# Fitting a minibinder to a RES/Xre antitoxin

The surface covered by this binder is mostly helical, with exposed charges set among nonpolar side chains and short loops. It belongs to the antitoxin of a type II RES/Xre toxin-antitoxin system from Thermithiobacillus, and the sequence may represent a single domain. All structures and binding effects here are computed and would need experiments to confirm them.

Target sequence: MLDTRRIADVLGGPRVLGREIERTTEAIELVRDGLPTRVLDVIMARLDLSRDEVSAVAGIPLRTLARRQREEKLKPEESNRIYRLAQITAFAEDVFGDLDKAHHWLRKPNRALGGQVPLDLLDTDLGTAEIRNVLGRIAHGVHS

Starting binder, 66 residues: SFEDRNAFYTVRYFARRARESKKYREKYSEEEQRRILEYLEENRRLVAEGKTSFLELLELARKYIQ

The binder meets the target mainly through helices 1 and 4. Each round mutates the working design, the best so far, and is compared with it.

## Round 1: E3→G and R12→L

In a word, the prediction for E3→G with R12→L is worse, and by a wide margin. In binder helix 1, E3 forms a salt bridge with target R15, and R12 with target D100. Neither replacement is charged, and glycine can destabilize a helix. The variant cannot be placed reliably, and either mutation could be responsible. Both are dropped.

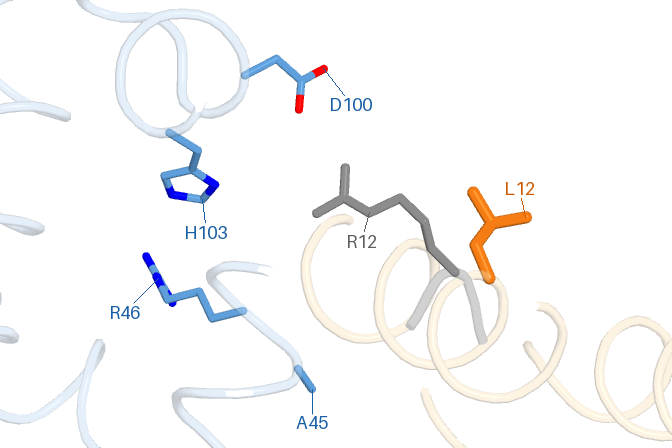
R12→L laid onto the earlier pose near target D100 and H103, with the old side chain gray, the new one orange and target residues blue. In every panel, a dashed line is a polar contact in that particular model; a bond that most other predictions lack is treated as absent in the text.

## Round 2: E3→R and S53→M

Modelling E3→R with S53→M suggests far poorer binding. Binder S53, in the loop before helix 4, only grazes target R15, while E3 pairs with it. Arginine at position 3 may repel R15, but no dependable pose emerges and methionine could also contribute. The pair is discarded.

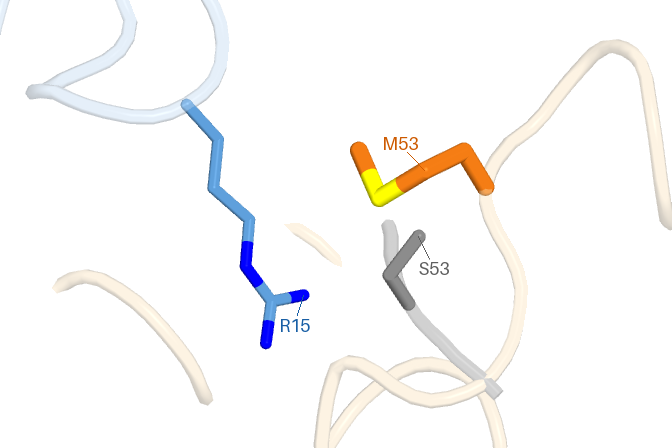
S53→M laid onto the earlier pose beside target R15.

## Round 3: Y13→V

Predicted binding places Y13→V far below the working design. This helix 1 tyrosine rests against target M44 and A45. Valine is probably too short to replace the ring and is less suited to a helix, though the resulting pose is too uncertain to inspect. Y13 stays.

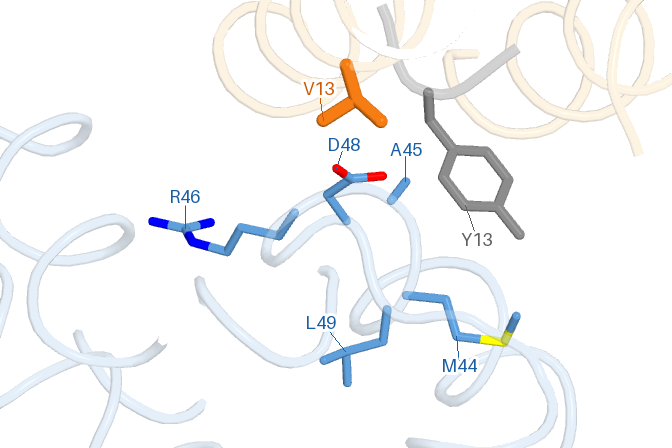
Y13→V near target M44, A45 and D48.

## Round 4: L55→D and R62→K

Together, L55→D and R62→K leave the binder's predicted hold tighter. In helix 4, L55 lies against target R15 and V16. Aspartate gives up V16 but forms salt bridges with R15 and R38, plausibly a better match for such positive neighbors. K62 preserves the salt bridge to target D41 and also nestles against it. Binder S53 settles against R15, and F54 gains target G12 and V16. The credit cannot be divided, and both mutations enter the working design.

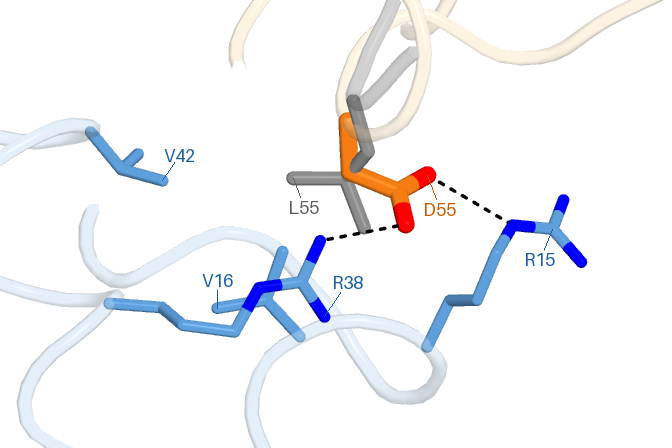
L55→D among target R15, V16, R38 and V42.

## Round 5: F2→M

After F2→M, the binder is expected to bind more loosely. At the start of helix 1, F2 covers target D9, G12 and G13. Methionine keeps D9 and G13 but loses G12. Glycines leave the backbone exposed, and a flat ring may cover it better than a flexible chain. F2 is retained.

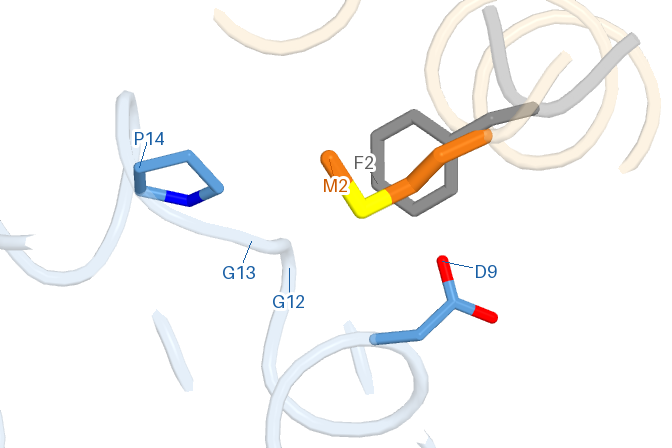
F2→M beside target D9, G12, G13 and P14.

## Round 6: N6→K and D55→S

The computed verdict on N6→K with D55→S is a large loss of affinity. Binder N6, in helix 1, brushes target R46, so lysine could bring like charges together. Serine removes the charge that pairs with target R15 and R38. Either might explain why the model finds no convincing pose, and neither is kept.

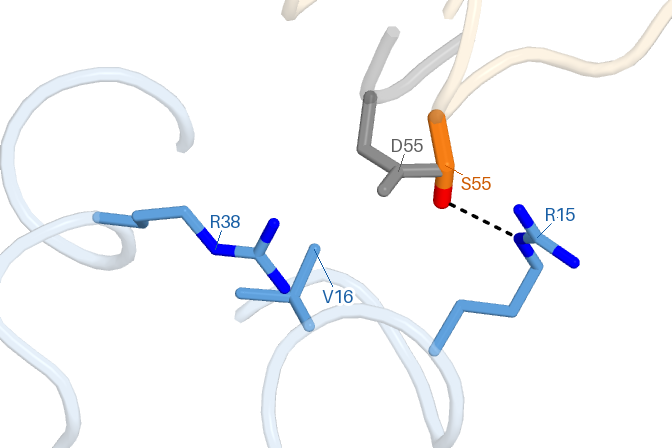
D55→S near target R15, V16 and R38.

## Round 7: D55→W

The forecast for D55→W is, in short, worse. Tryptophan touches target V16, R38 and V42 but forfeits the salt bridges to R15 and R38. With D55 changed alone, the result suggests that negative charge is worth more here than nonpolar bulk. Aspartate remains.

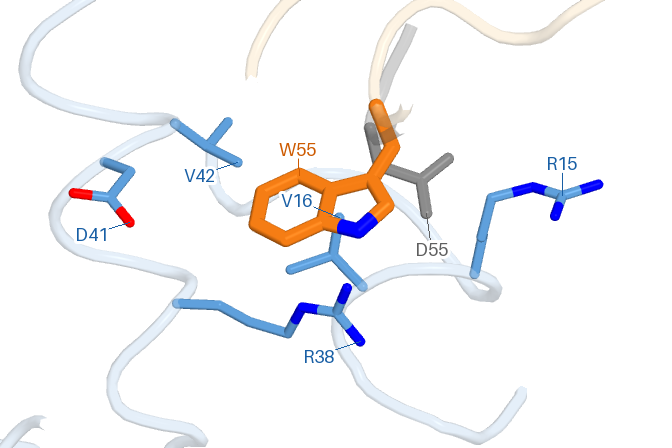
D55→W among target R15, V16, R38 and V42.

## Round 8: F2→L

Calculations on F2→L point to poorer binding. Leucine reaches only target D9, leaving G12 and G13, and binder L58 loses contact with target V42. As with methionine, nonpolar character seems insufficient without the ring. The mutation is set aside.

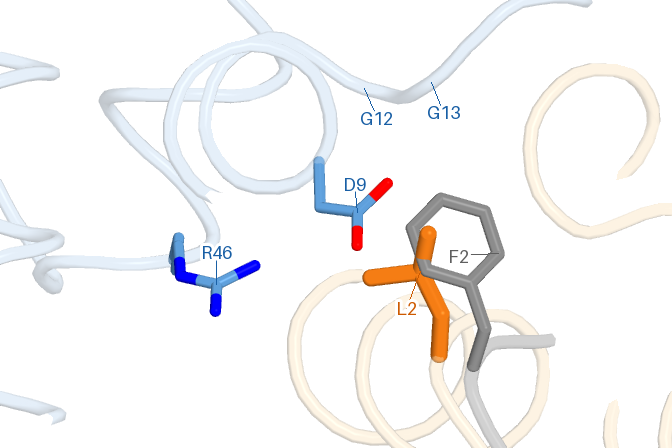
F2→L near target D9, G12 and G13.

## Round 9: Y13→F and K62→R

The model ranks Y13→F with K62→R below the working design. Phenylalanine still lies against target M44 and A45 but lacks the hydroxyl. Arginine keeps the salt bridge to target D41 without lysine's close packing. Either difference could matter, and Y13 and K62 both stay.

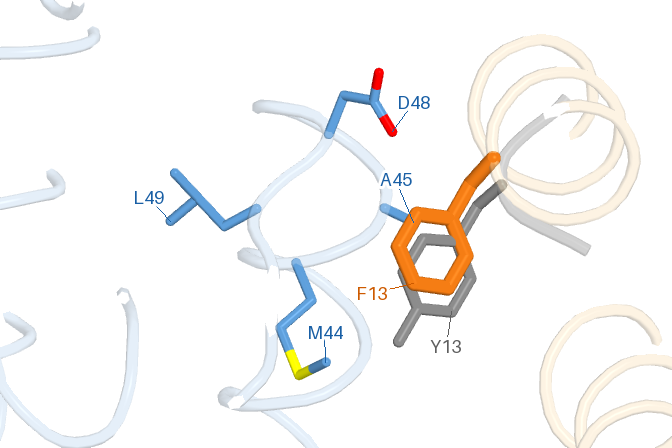
Y13→F beside target M44, A45, D48 and L49.

## Round 10: F2→Y and S53→P

The combination of F2→Y and S53→P tightens the modelled grip. Tyrosine keeps a ring over target D9 and G13, exchanging G12 for P14. Proline maintains contact with target R15 and may stiffen the binder's loop. Binder R5 now meets target L99, while N6 hydrogen-bonds to target R46 and the D9 backbone. These gains apparently outweigh the contacts F54 loses with target G12, and L58 with D41 and V42. The mutations are carried forward together, their separate effects unknown.

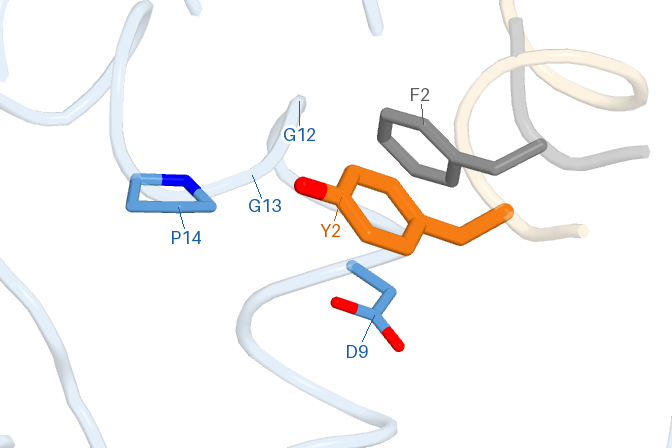
F2→Y beside target D9, G12, G13 and P14.

## Round 11: Y13→M

With Y13→M, the binder is predicted to bind much more loosely. Y13 by now contacts target M44, A45 and D48 and hydrogen-bonds to the L49 backbone. Methionine retains only A45. Binder R17 picks up a hydrogen bond to that backbone and L58 regains target D41, without making up the loss. Tyrosine stays, and its ring and hydroxyl together may explain why no replacement has matched it.

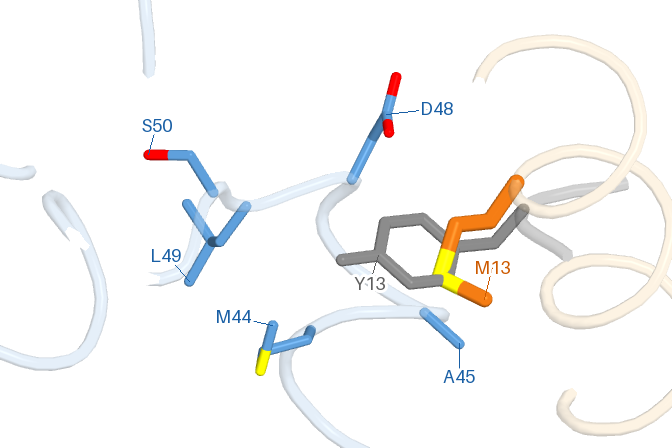
Y13→M near target M44, A45, D48 and L49.

## Round 12: R16→K

The prediction for R16→K reads as a gain in affinity. Both helix 1 side chains lie against target D48 and form a salt bridge with it, while binder L58 recovers target V42. The local contacts do not explain the preference for lysine. K16 joins the working design.

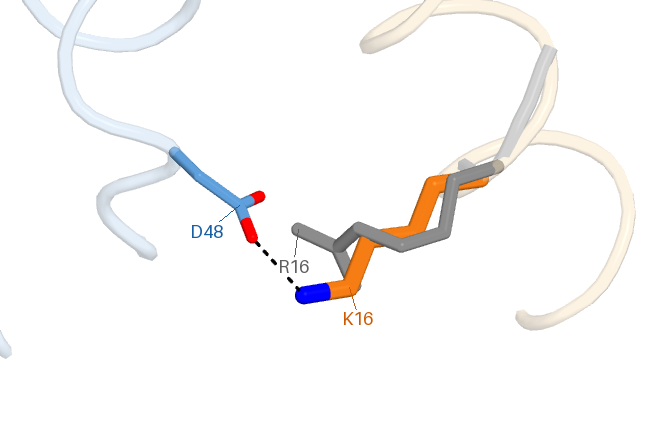
R16→K beside target D48.

## Round 13: F8→K

Summed up in a word, the computed result for F8→K is better. Neither side chain at this helix 1 position makes lasting contact with the target, but neighboring Y9 gains a hydrogen bond to target D100. The benefit is presumably indirect, perhaps a small shift of the helix. K8 is adopted.

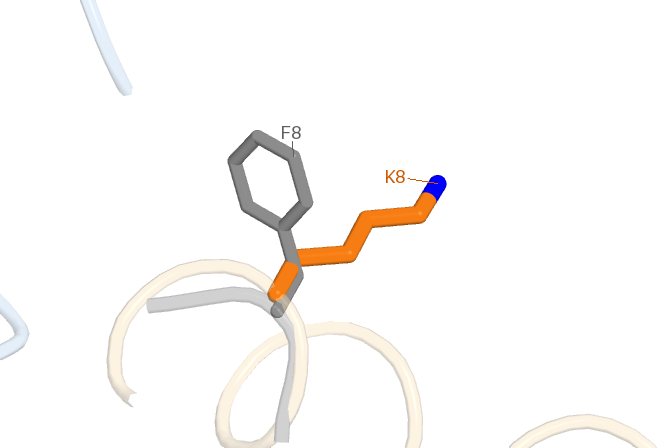
F8→K, with no target residue close enough to be drawn.

## Round 14: E59→D

Modelling E59→D suggests essentially unchanged binding. Either acid in helix 4 forms a salt bridge with target R38, so charge appears to matter more than length. Nearby, binder D55 adds packing and a backbone hydrogen bond with R38, while L58 trades R38 for target D41. The working design keeps E59.

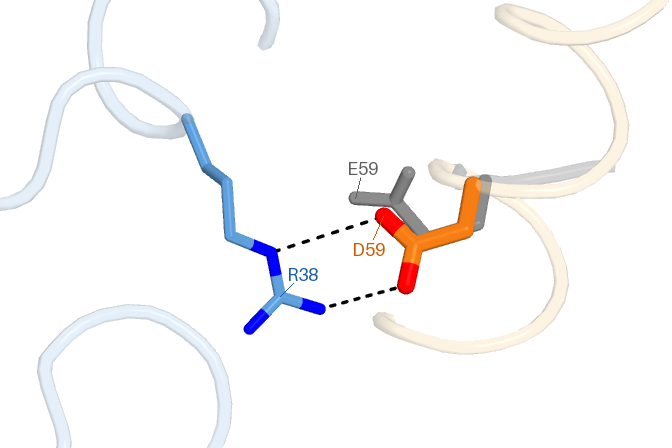
E59→D beside target R38.

## Round 15: I65→V

Predicted binding puts I65→V about level with the working design. Near the end of helix 4, neither residue engages the target steadily. Binder Y13 loses packing against target L49, and L58 against V42, at no evident cost. I65 is retained.

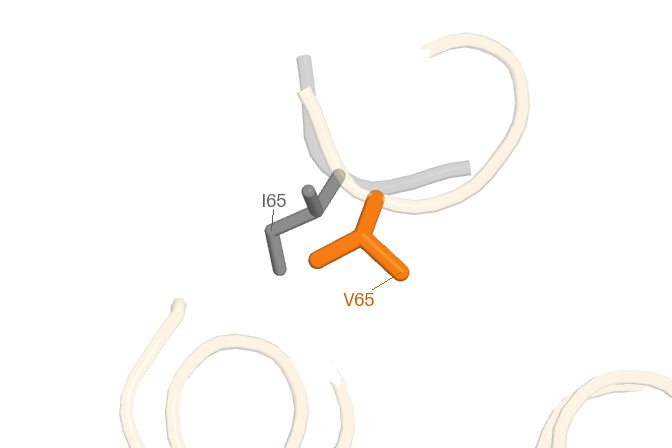
I65→V, with no target residue near enough to be shown.

## Round 16: R5→V and Y24→F

Making R5→V and Y24→F leaves the predicted hold tighter. In helix 1, R5 touches target L99 but sits near the like charge of target R46. Valine keeps the L99 contact and plausibly relieves repulsion. Position 24, in helix 2, has no persistent target contact either way, though an indirect contribution is possible. Some packing is lost, between Y13 and target L49 and between K16 and target D48. Both mutations are kept.

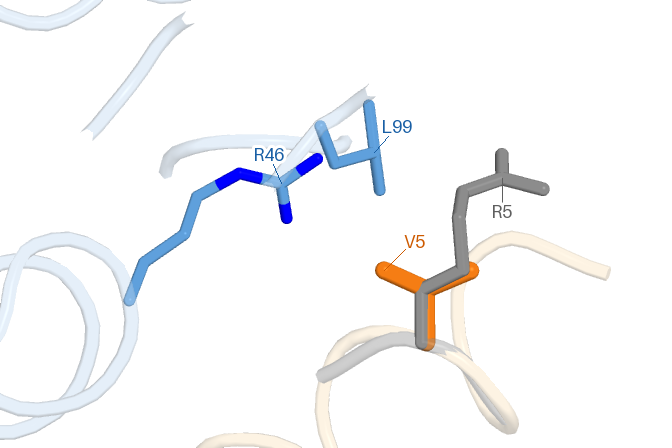
R5→V near target R46 and L99.

## Round 17: N6→Y and F54→L

After N6→Y and F54→L, the binder is expected to bind far more loosely. N6 hydrogen-bonds to target R46 and the D9 backbone, an arrangement bulky tyrosine may not fit. In helix 4, F54 covers target V16 and V42, which leucine may fill less well. No trustworthy pose is available to separate these explanations, and both mutations are rejected.

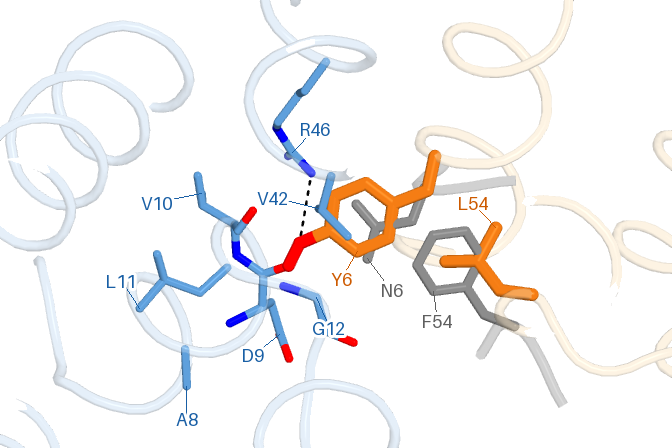
N6→Y and F54→L near target D9, V10, V42 and R46.

## What this target wants from a binder

The best design comes from round 16 and carries F2→Y, R5→V, F8→K, R16→K, Y24→F, S53→P, L55→D and R62→K. Its interface is modelled with confidence, and its predicted binding is far better than that of the starting binder.

Final sequence: SYEDVNAKYTVRYFAKRARESKKFREKYSEEEQRRILEYLEENRRLVAEGKTPFDELLELAKKYIQ

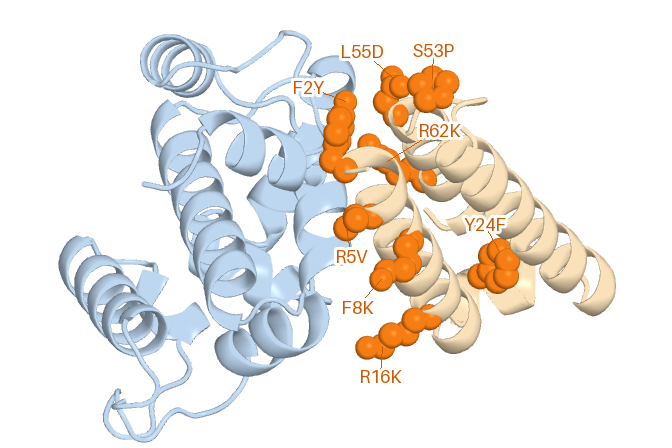
The final complex, with the target pale blue, the binder pale orange and side chains that differ from the start as orange spheres.

Along binder helix 1, the predictions favor an aromatic ring at position 2 over the target's glycine loop and, most clearly, tyrosine at 13 against M44, A45 and the L49 backbone. The preferred design also places uncharged V5 against target L99, small polar N6 beside D9 and R46, and Y9 against R46, L99 and H103. Positive R12 and K16 meet target D100 and D48.

Along helix 4, the predictions favor acids facing target R15 and R38, especially D55, supported by E56 and either acid at 59. Binder P53 rests against target R15, F54 covers V16 and V42, and K62 pairs with D41.

The predictions argue against nonaromatic replacements at positions 2 and 13 and against losing the charge at 55. More tentatively, since the evidence comes from paired mutations, they discourage positive charges near target R15 and R46, removal of the charges at binder positions 3 and 12, and disturbance of N6 or F54.